# Tuning an antibody Fv against EthD

The target is EthD, an ethyl tert-butyl ether degradation protein from *Alicyclobacillus*. The site is a mostly helical surface, flanked by strands, where acidic and hydrophobic side chains lie close together.

Target sequence: MVKMVALFQRPENLPEFLAHYEEVHLPLVRQMPGLRKLELHRMYDARGGEANPFLMAEMYFDSRESLLESMKSPEGRAGGKDLQGFASGLVQIMLADVETEEF

Starting Fv: VH: EVQLVQSGAEVKKPGASVKVSCKASGYTSTSIPMHWVRQAPGQGLEWIGGILPDYGLPFYRRKFQGRVTMTADTSTSTVYMELSSLRSEDTAVYYCARGTVYTPTAFAYWGQGTLVTVSS VL: DVQVTQSPSSLSASVGDRVTITCRSSQSVYKILGKPALSWYLHKPGKAPQLLIYEASTRLSGVPDRFSGSGSGTDFTLTISSLQPEDFATYYCQQKHKIKRTFGQGTKVEIK

Folding the sequences together gives this model.
Amino acid sequence: MVKMVALFQRPENLPEFLAHYEEVHLPLVRQMPGLRKLELHRMYDARGGEANPFLMAEMYFDSRESLLESMKSPEGRAGGKDLQGFASGLVQIMLADVETEEF
Amino acid sequence: EVQLVQSGAEVKKPGASVKVSCKASGYTSTSIPMHWVRQAPGQGLEWIGGILPDYGLPFYRRKFQGRVTMTADTSTSTVYMELSSLRSEDTAVYYCARGTVYTPTAFAYWGQGTLVTVSS
Amino acid sequence: DVQVTQSPSSLSASVGDRVTITCRSSQSVYKILGKPALSWYLHKPGKAPQLLIYEASTRLSGVPDRFSGSGSGTDFTLTISSLQPEDFATYYCQQKHKIKRTFGQGTKVEIK
Repeated sequence: MVKMVALFQRPENLPEFLAHYEEVHLPLVRQMPGLRKLELHRMYDARGGEANPFLMAEMYFDSRESLLESMKSPEGRAGGKDLQGFASGLVQIMLADVETEEF
Repeated sequence: EVQLVQSGAEVKKPGASVKVSCKASGYTSTSIPMHWVRQAPGQGLEWIGGILPDYGLPFYRRKFQGRVTMTADTSTSTVYMELSSLRSEDTAVYYCARGTVYTPTAFAYWGQGTLVTVSS
Repeated sequence: DVQVTQSPSSLSASVGDRVTITCRSSQSVYKILGKPALSWYLHKPGKAPQLLIYEASTRLSGVPDRFSGSGSGTDFTLTISSLQPEDFATYYCQQKHKIKRTFGQGTKVEIK
């Protein structure tokens, strides 16, 4: 299991950012081929205050090959282009191998 | 202010297709989707689907999958809805509608409506 | 698919009456930033629908304060505290689940 992690810095106009994220960006992400799970995290400071980064998205795939193939798809390329528009200078993208331990 | 202006009324025979246009004018700061909603005589509002204009990416209610095609021409700020294999039940007023950055989940702007009549 | 049912389907009322319309969703309405994606519209013959309330309880700018929305989960209410002559219309609730939208069947408010 592999995931893509997107960390977002707080934008100057948060309502406008979130409107675009919800109504434009997420529909593109949801159509990425091979996407198994999407987790969205609204972060807050450990003492309950505002956090920055304020938003984290985690997108799960079966393998690194599946993830990379999805990124090359029309849907994946549209998602990446959209990030460069509304989140330029605000987003950090990382990939991670997932190891899960349940108790 | 955003204004949505739709093409004029259409009369069609069963089995034909109809293509309705919706031209947006005024300020828009985002690629917010354009949606299509219809109302048949004596019926309520029915969501058909929509399109992300900047990506040409449509999304349809399952009921209309296979009969509806939505497209966009961003150079003219116009979206289109084409409904094929028309039946008498498709007689309705067709609206385009969209949200704003402040009301993204709801439809704050509506076109004037386009009457489509399907009759023998 | 999420189904949405309004009650009543129609009602008769007089100017000055308090009117309550309910909207019930077949499953809990999707939340965005803790607010339900549930909206209310007014629709008059020959005119486009008109947004009144979004996020269950937030009035659109310019909508009179006699209109109020409330509710959570599966049950939502539009209240008109003192019905005015211009309020005789059909009212629709709408829910959003991801990109998909579903309207209730409508509630016609008629003059008594």

Antibody residues carry H: for the heavy chain or L: for the light, and target residues have no prefix. Numbering is sequential along each chain. Every structure and outcome here is a computer prediction, with nothing measured. Each mutant is built on, and compared with, the best design so far: the incumbent.

## The first CDR of each chain

H:S31->M, in CDR-H1, ranks far lower than the start. The serine only grazes H20 and V24, and the mutant cannot be placed reliably on the target. A long hydrophobic side chain may fit poorly here, but there are no dependable contacts to confirm that.

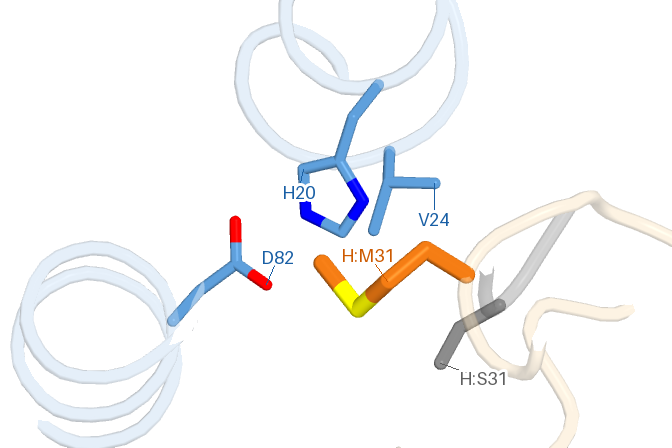
H:S31->M laid onto the earlier pose near H20, V24 and D82, with the old side chain gray, the new one orange and target residues blue. In every panel, a dashed line is a polar contact in that particular model; the discussion ignores those that don't recur across predictions.

In CDR-L1, L:L33->F is predicted to boost binding greatly. Leucine rests against L18, while phenylalanine also reaches Y21 and the strand residue L55. The broad ring probably covers more of this hydrophobic patch. This mutant becomes the incumbent.

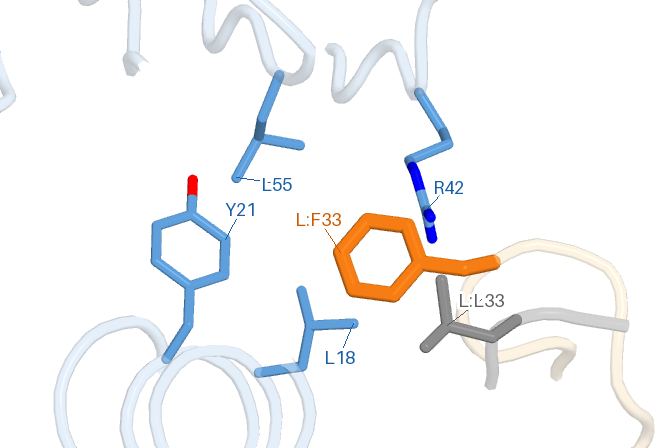
L:L33->F with L18, Y21, R42 and L55.

## CDR-H2 and the patch around L28

With H:Y55->I, the Fv is expected to be a much weaker binder. Tyrosine lies against V24, L28, A78 and D82, and hydrogen bonds to D82. Isoleucine retains only L28. Shorter and without a hydroxyl, it apparently cannot bridge these helices, so tyrosine stays.

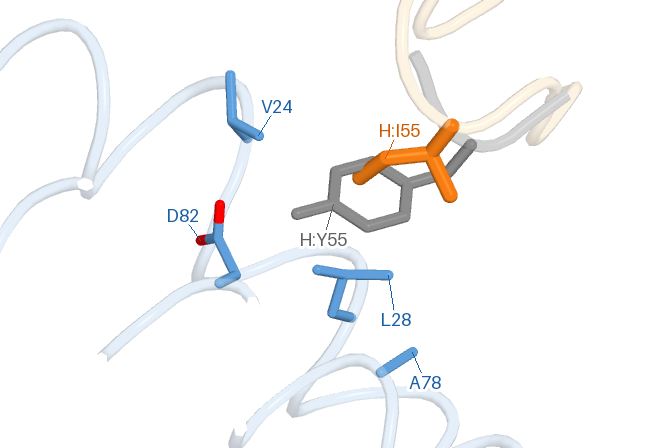
H:Y55->I with V24, L28, A78 and D82.

H:L52->I ranks about level with the incumbent and is not kept. Both isomers touch V24, but isoleucine trades L28 for P27. One hydrophobic contact seems to stand in for the other.

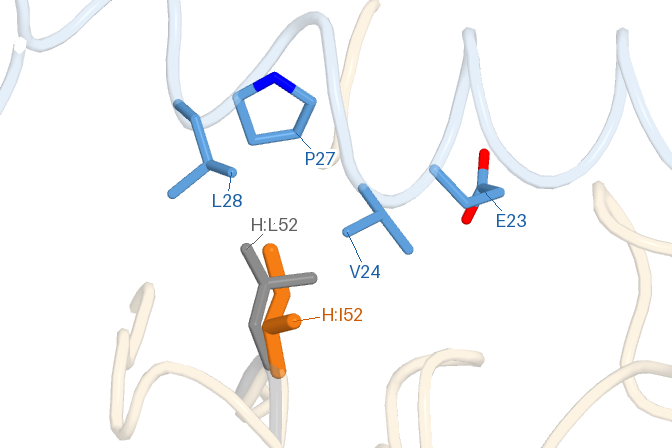
H:L52->I with E23, V24, P27 and L28.

## The loops beside E22 and H20

Back in CDR-L1, L:I32->V outperforms the incumbent in silico and replaces it. Valine sits against E22 just as isoleucine does, while neighboring L:F33 loses touch with L55. The contacts do not explain the gain, though a smaller side chain may settle more easily here.

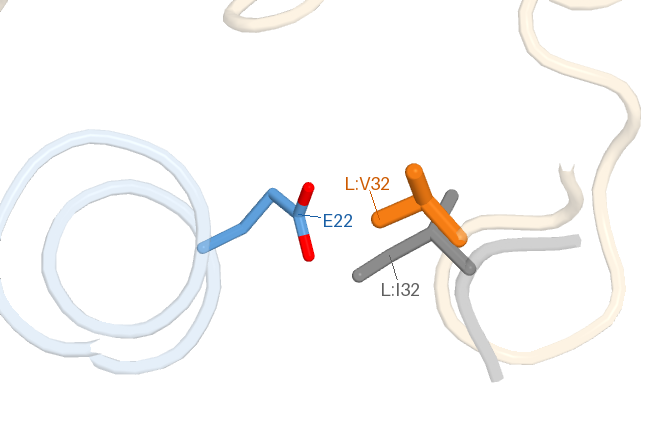
L:I32->V beside E22.

L:Y30->R leaves predicted binding about the same. Tyrosine leans on E22 and hydrogen bonds to E22 and R30. Arginine gives this up and brings its positive charge close to that of R30. New contacts elsewhere, H:F59 with P27 and H:V101 with A19, may compensate. The incumbent stands.

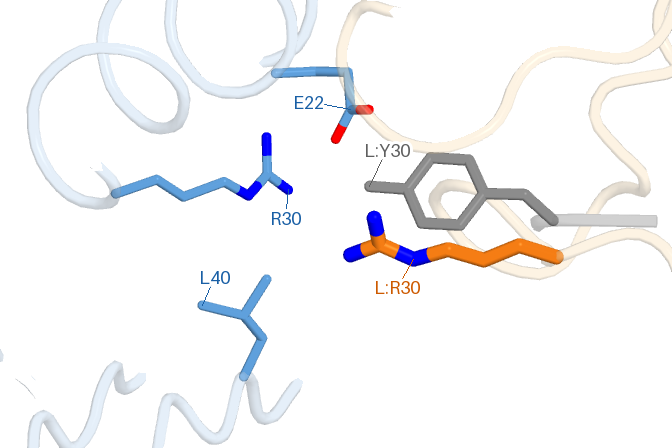
L:Y30->R with E22, R30 and L40.

On the heavy chain, H:S31->N makes little difference to the ranking and is set aside. In the current incumbent, the serine hydrogen bonds to H20. Asparagine merely brushes V24, and L:F33 loses its contact with Y21, which suggests that neither lost interaction is essential.

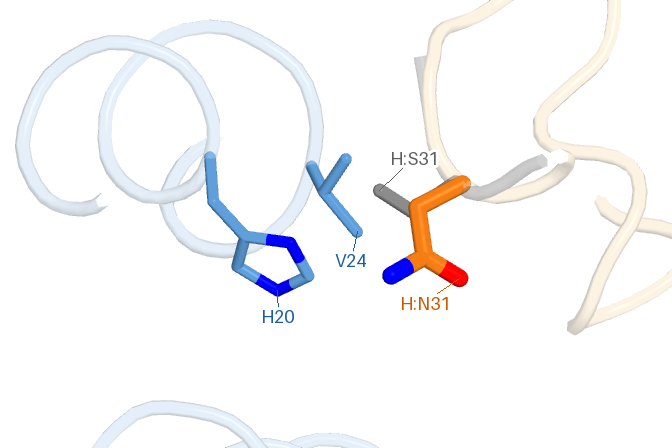
H:S31->N near H20 and V24.

L:Y30->A performs on a par with the incumbent in silico. Alanine has no lasting contact in place of tyrosine's with E22 and R30, while H:F59 again picks up P27. The tyrosine looks well connected yet appears dispensable, perhaps because water can satisfy the same polar partners. The change is not carried forward.

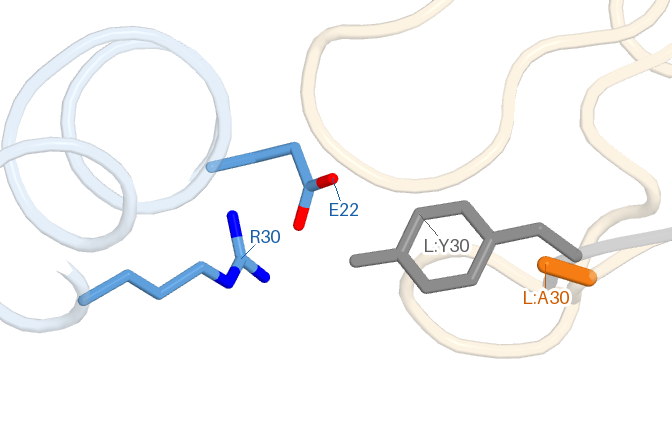
L:Y30->A near E22 and R30.

## CDR-L3 and CDR-H1 around E23

L:R101->G, in CDR-L3, is predicted to diminish binding sharply. Arginine forms a salt bridge with E23, which glycine has no side chain to replace. L:K96 also loses its packing and salt bridge with E22. The arginine stays, and it plausibly both pairs with the acidic helix and helps position its own loop.

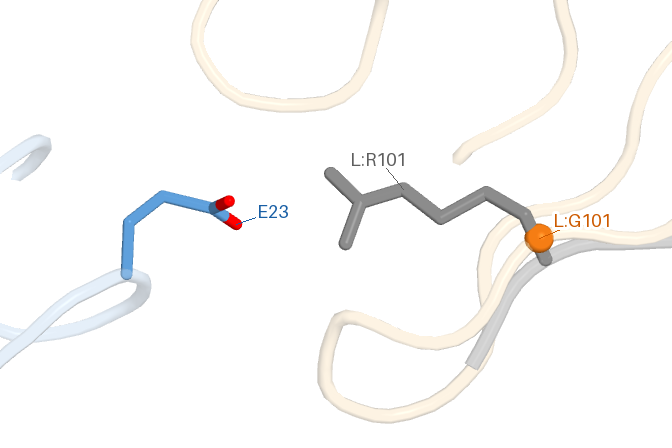
L:R101->G near E23.

H:I32->L, in CDR-H1, ranks higher and becomes the incumbent. Isoleucine hardly reaches V24, whereas leucine settles against A19 and E23. These side chains are the same size, so shape is the likely reason: branching farther from the backbone may let leucine meet the helix.

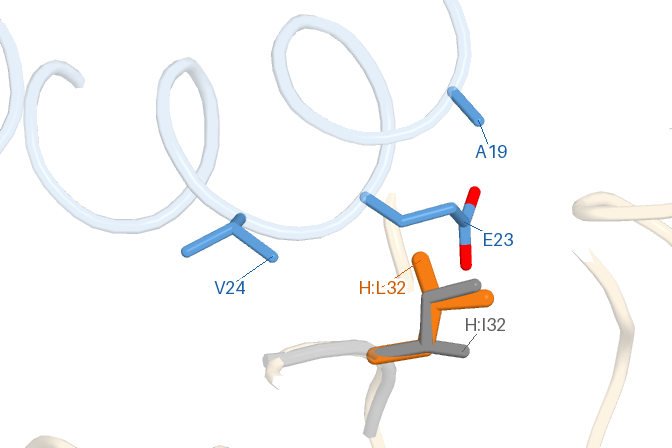
H:I32->L with A19, E23 and V24.

Next door, H:S31->Q is expected to bind about as well as the incumbent and is not adopted. The hydrogen bond to H20 gives way to a glancing contact with V24. Meanwhile H:S29 gains a hydrogen bond to E16 and H:V101 meets A19, possibly balancing the loss.

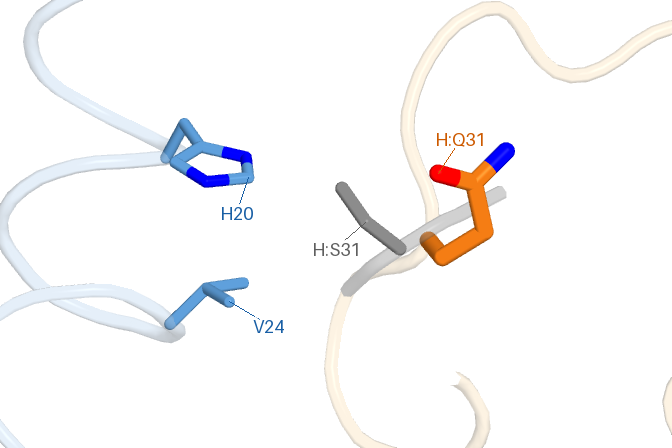
H:S31->Q near H20 and V24.

The ranking holds steady with L:H97->D, in CDR-L3, and the incumbent remains. Neither histidine nor aspartate engages the target consistently, which probably explains why a negative charge is tolerated in a loop that faces glutamates.

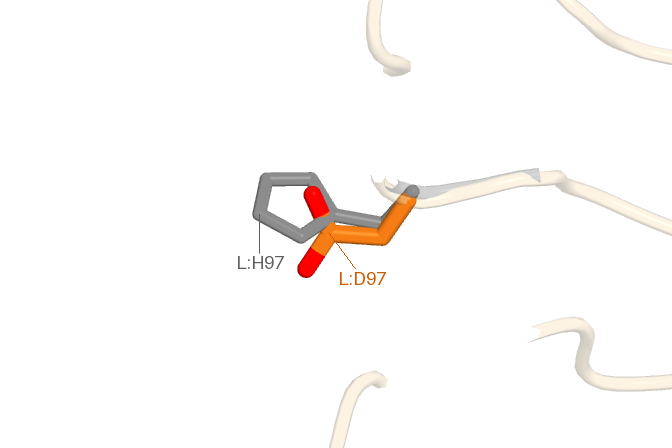
L:H97->D, with no target residue close enough to draw.

## CDR-L1 at E22 and R30

L:V32->R underperforms in silico, so valine stays. Arginine preserves the packing against E22 and adds a salt bridge to it, and H:V101 gains A19. However, L:Y30 and L:K96 stop packing against E22, and L:Y30 loses its hydrogen bond to R30. The long side chain may crowd its neighbors, costing more than the charge pair returns.

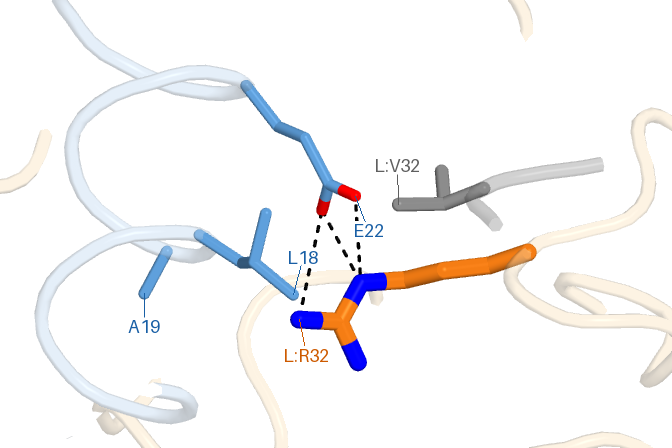
L:V32->R with L18, A19 and E22.

L:Y30->H ranks alongside the incumbent without replacing it. Histidine maintains none of tyrosine's contacts with E22 and R30, and H:L57 slips away from Q31. As with arginine and alanine, losing the tyrosine seems to cost little.

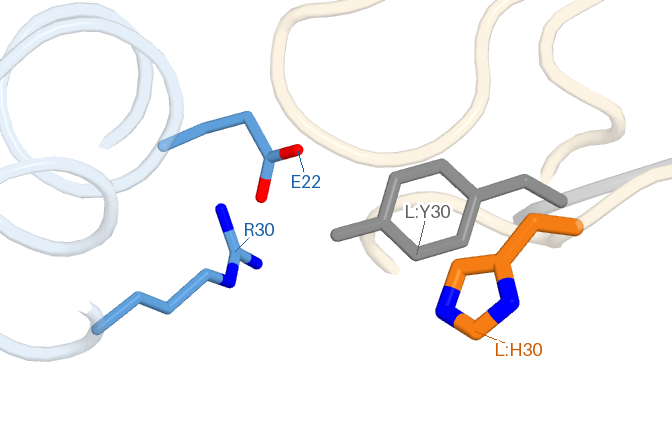
L:Y30->H near E22 and R30.

## The heavy chain along the helix from P15 to E23

In CDR-H3, H:V101->Y has no clear effect on predicted binding and is left behind. Valine touches P15 and E16, while tyrosine shifts to E16 and A19, and H:S31 loses its hydrogen bond to H20. The extra bulk appears to relocate the packing without improving it.

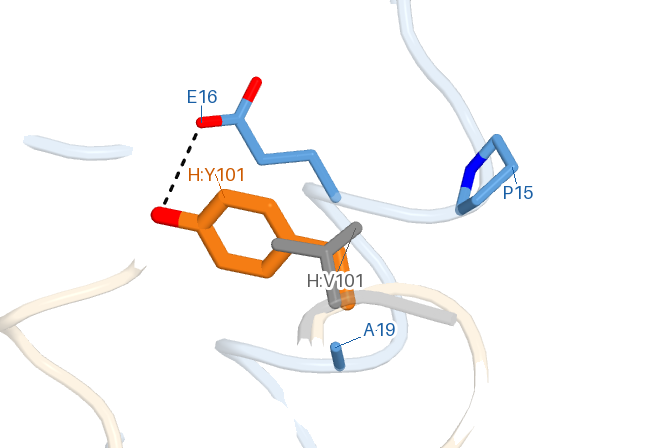
H:V101->Y with P15, E16 and A19.

The CDR-H1 mutant H:P33->L is expected to be a weaker binder and is dropped. Proline sits against E23, which leucine only skims. Other packing goes too: H:L32 with E23, H:L57 with Q31 and L:Y30 with E22. Proline's rigid ring may hold the loop in a shape that seats the wider interface.

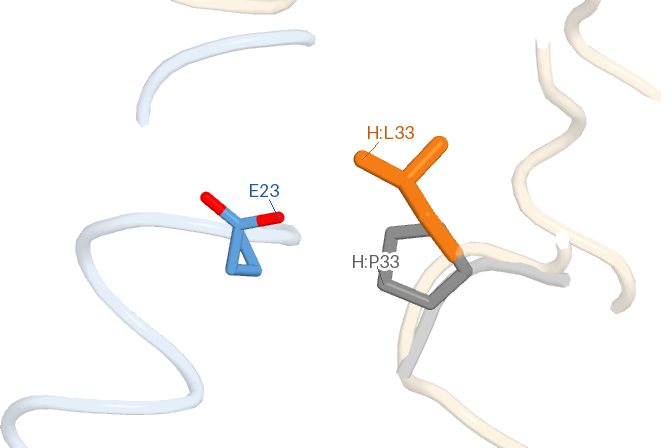
H:P33->L beside E23.

## The whole interface

The best design carries L:L33->F, L:I32->V and H:I32->L, and ranks far higher than the start.

Its sequence: VH: EVQLVQSGAEVKKPGASVKVSCKASGYTSTSLPMHWVRQAPGQGLEWIGGILPDYGLPFYRRKFQGRVTMTADTSTSTVYMELSSLRSEDTAVYYCARGTVYTPTAFAYWGQGTLVTVSS VL: DVQVTQSPSSLSASVGDRVTITCRSSQSVYKVFGKPALSWYLHKPGKAPQLLIYEASTRLSGVPDRFSGSGSGTDFTLTISSLQPEDFATYYCQQKHKIKRTFGQGTKVEIK

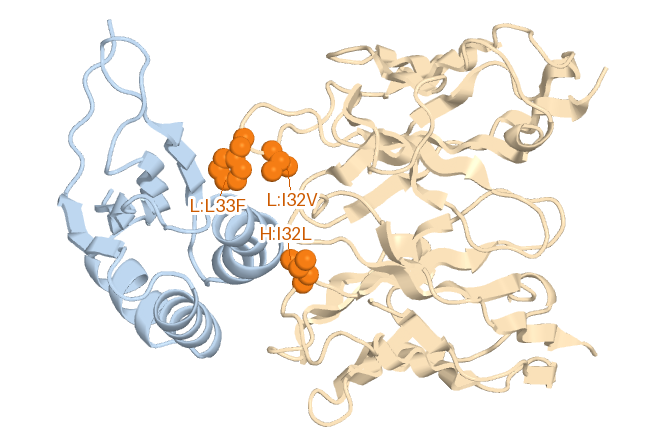
The final complex, with the target pale blue, the binder pale orange and side chains that differ from the start as orange spheres.

The predictions favor a binder that meets E22 and E23 with positive charge and surrounds them with well-fitted hydrophobic side chains. L:R101 pairs with E23, and L:K96, never varied here, reaches both glutamates. Aromatic rings are favored on either side: tyrosine at H:55 to span V24, L28, A78 and D82 and hydrogen bond to D82, and phenylalanine at L:33 against L18. That ring's other partners shift between models, with L40 in the final one.

Along the helix, the preferences are a compact valine at L:32, leucine at H:32 and proline at H:33. There is more freedom at L:30, L:97, H:52 and H:101, at least for the changes tried, and H:31 accepts the polar side chains serine, asparagine and glutamine.

The predictions argue most strongly against methionine at H:31, isoleucine at H:55 and glycine at L:101. They also disfavor leucine at H:33 and a bulky arginine at L:32, even though that arginine adds a salt bridge.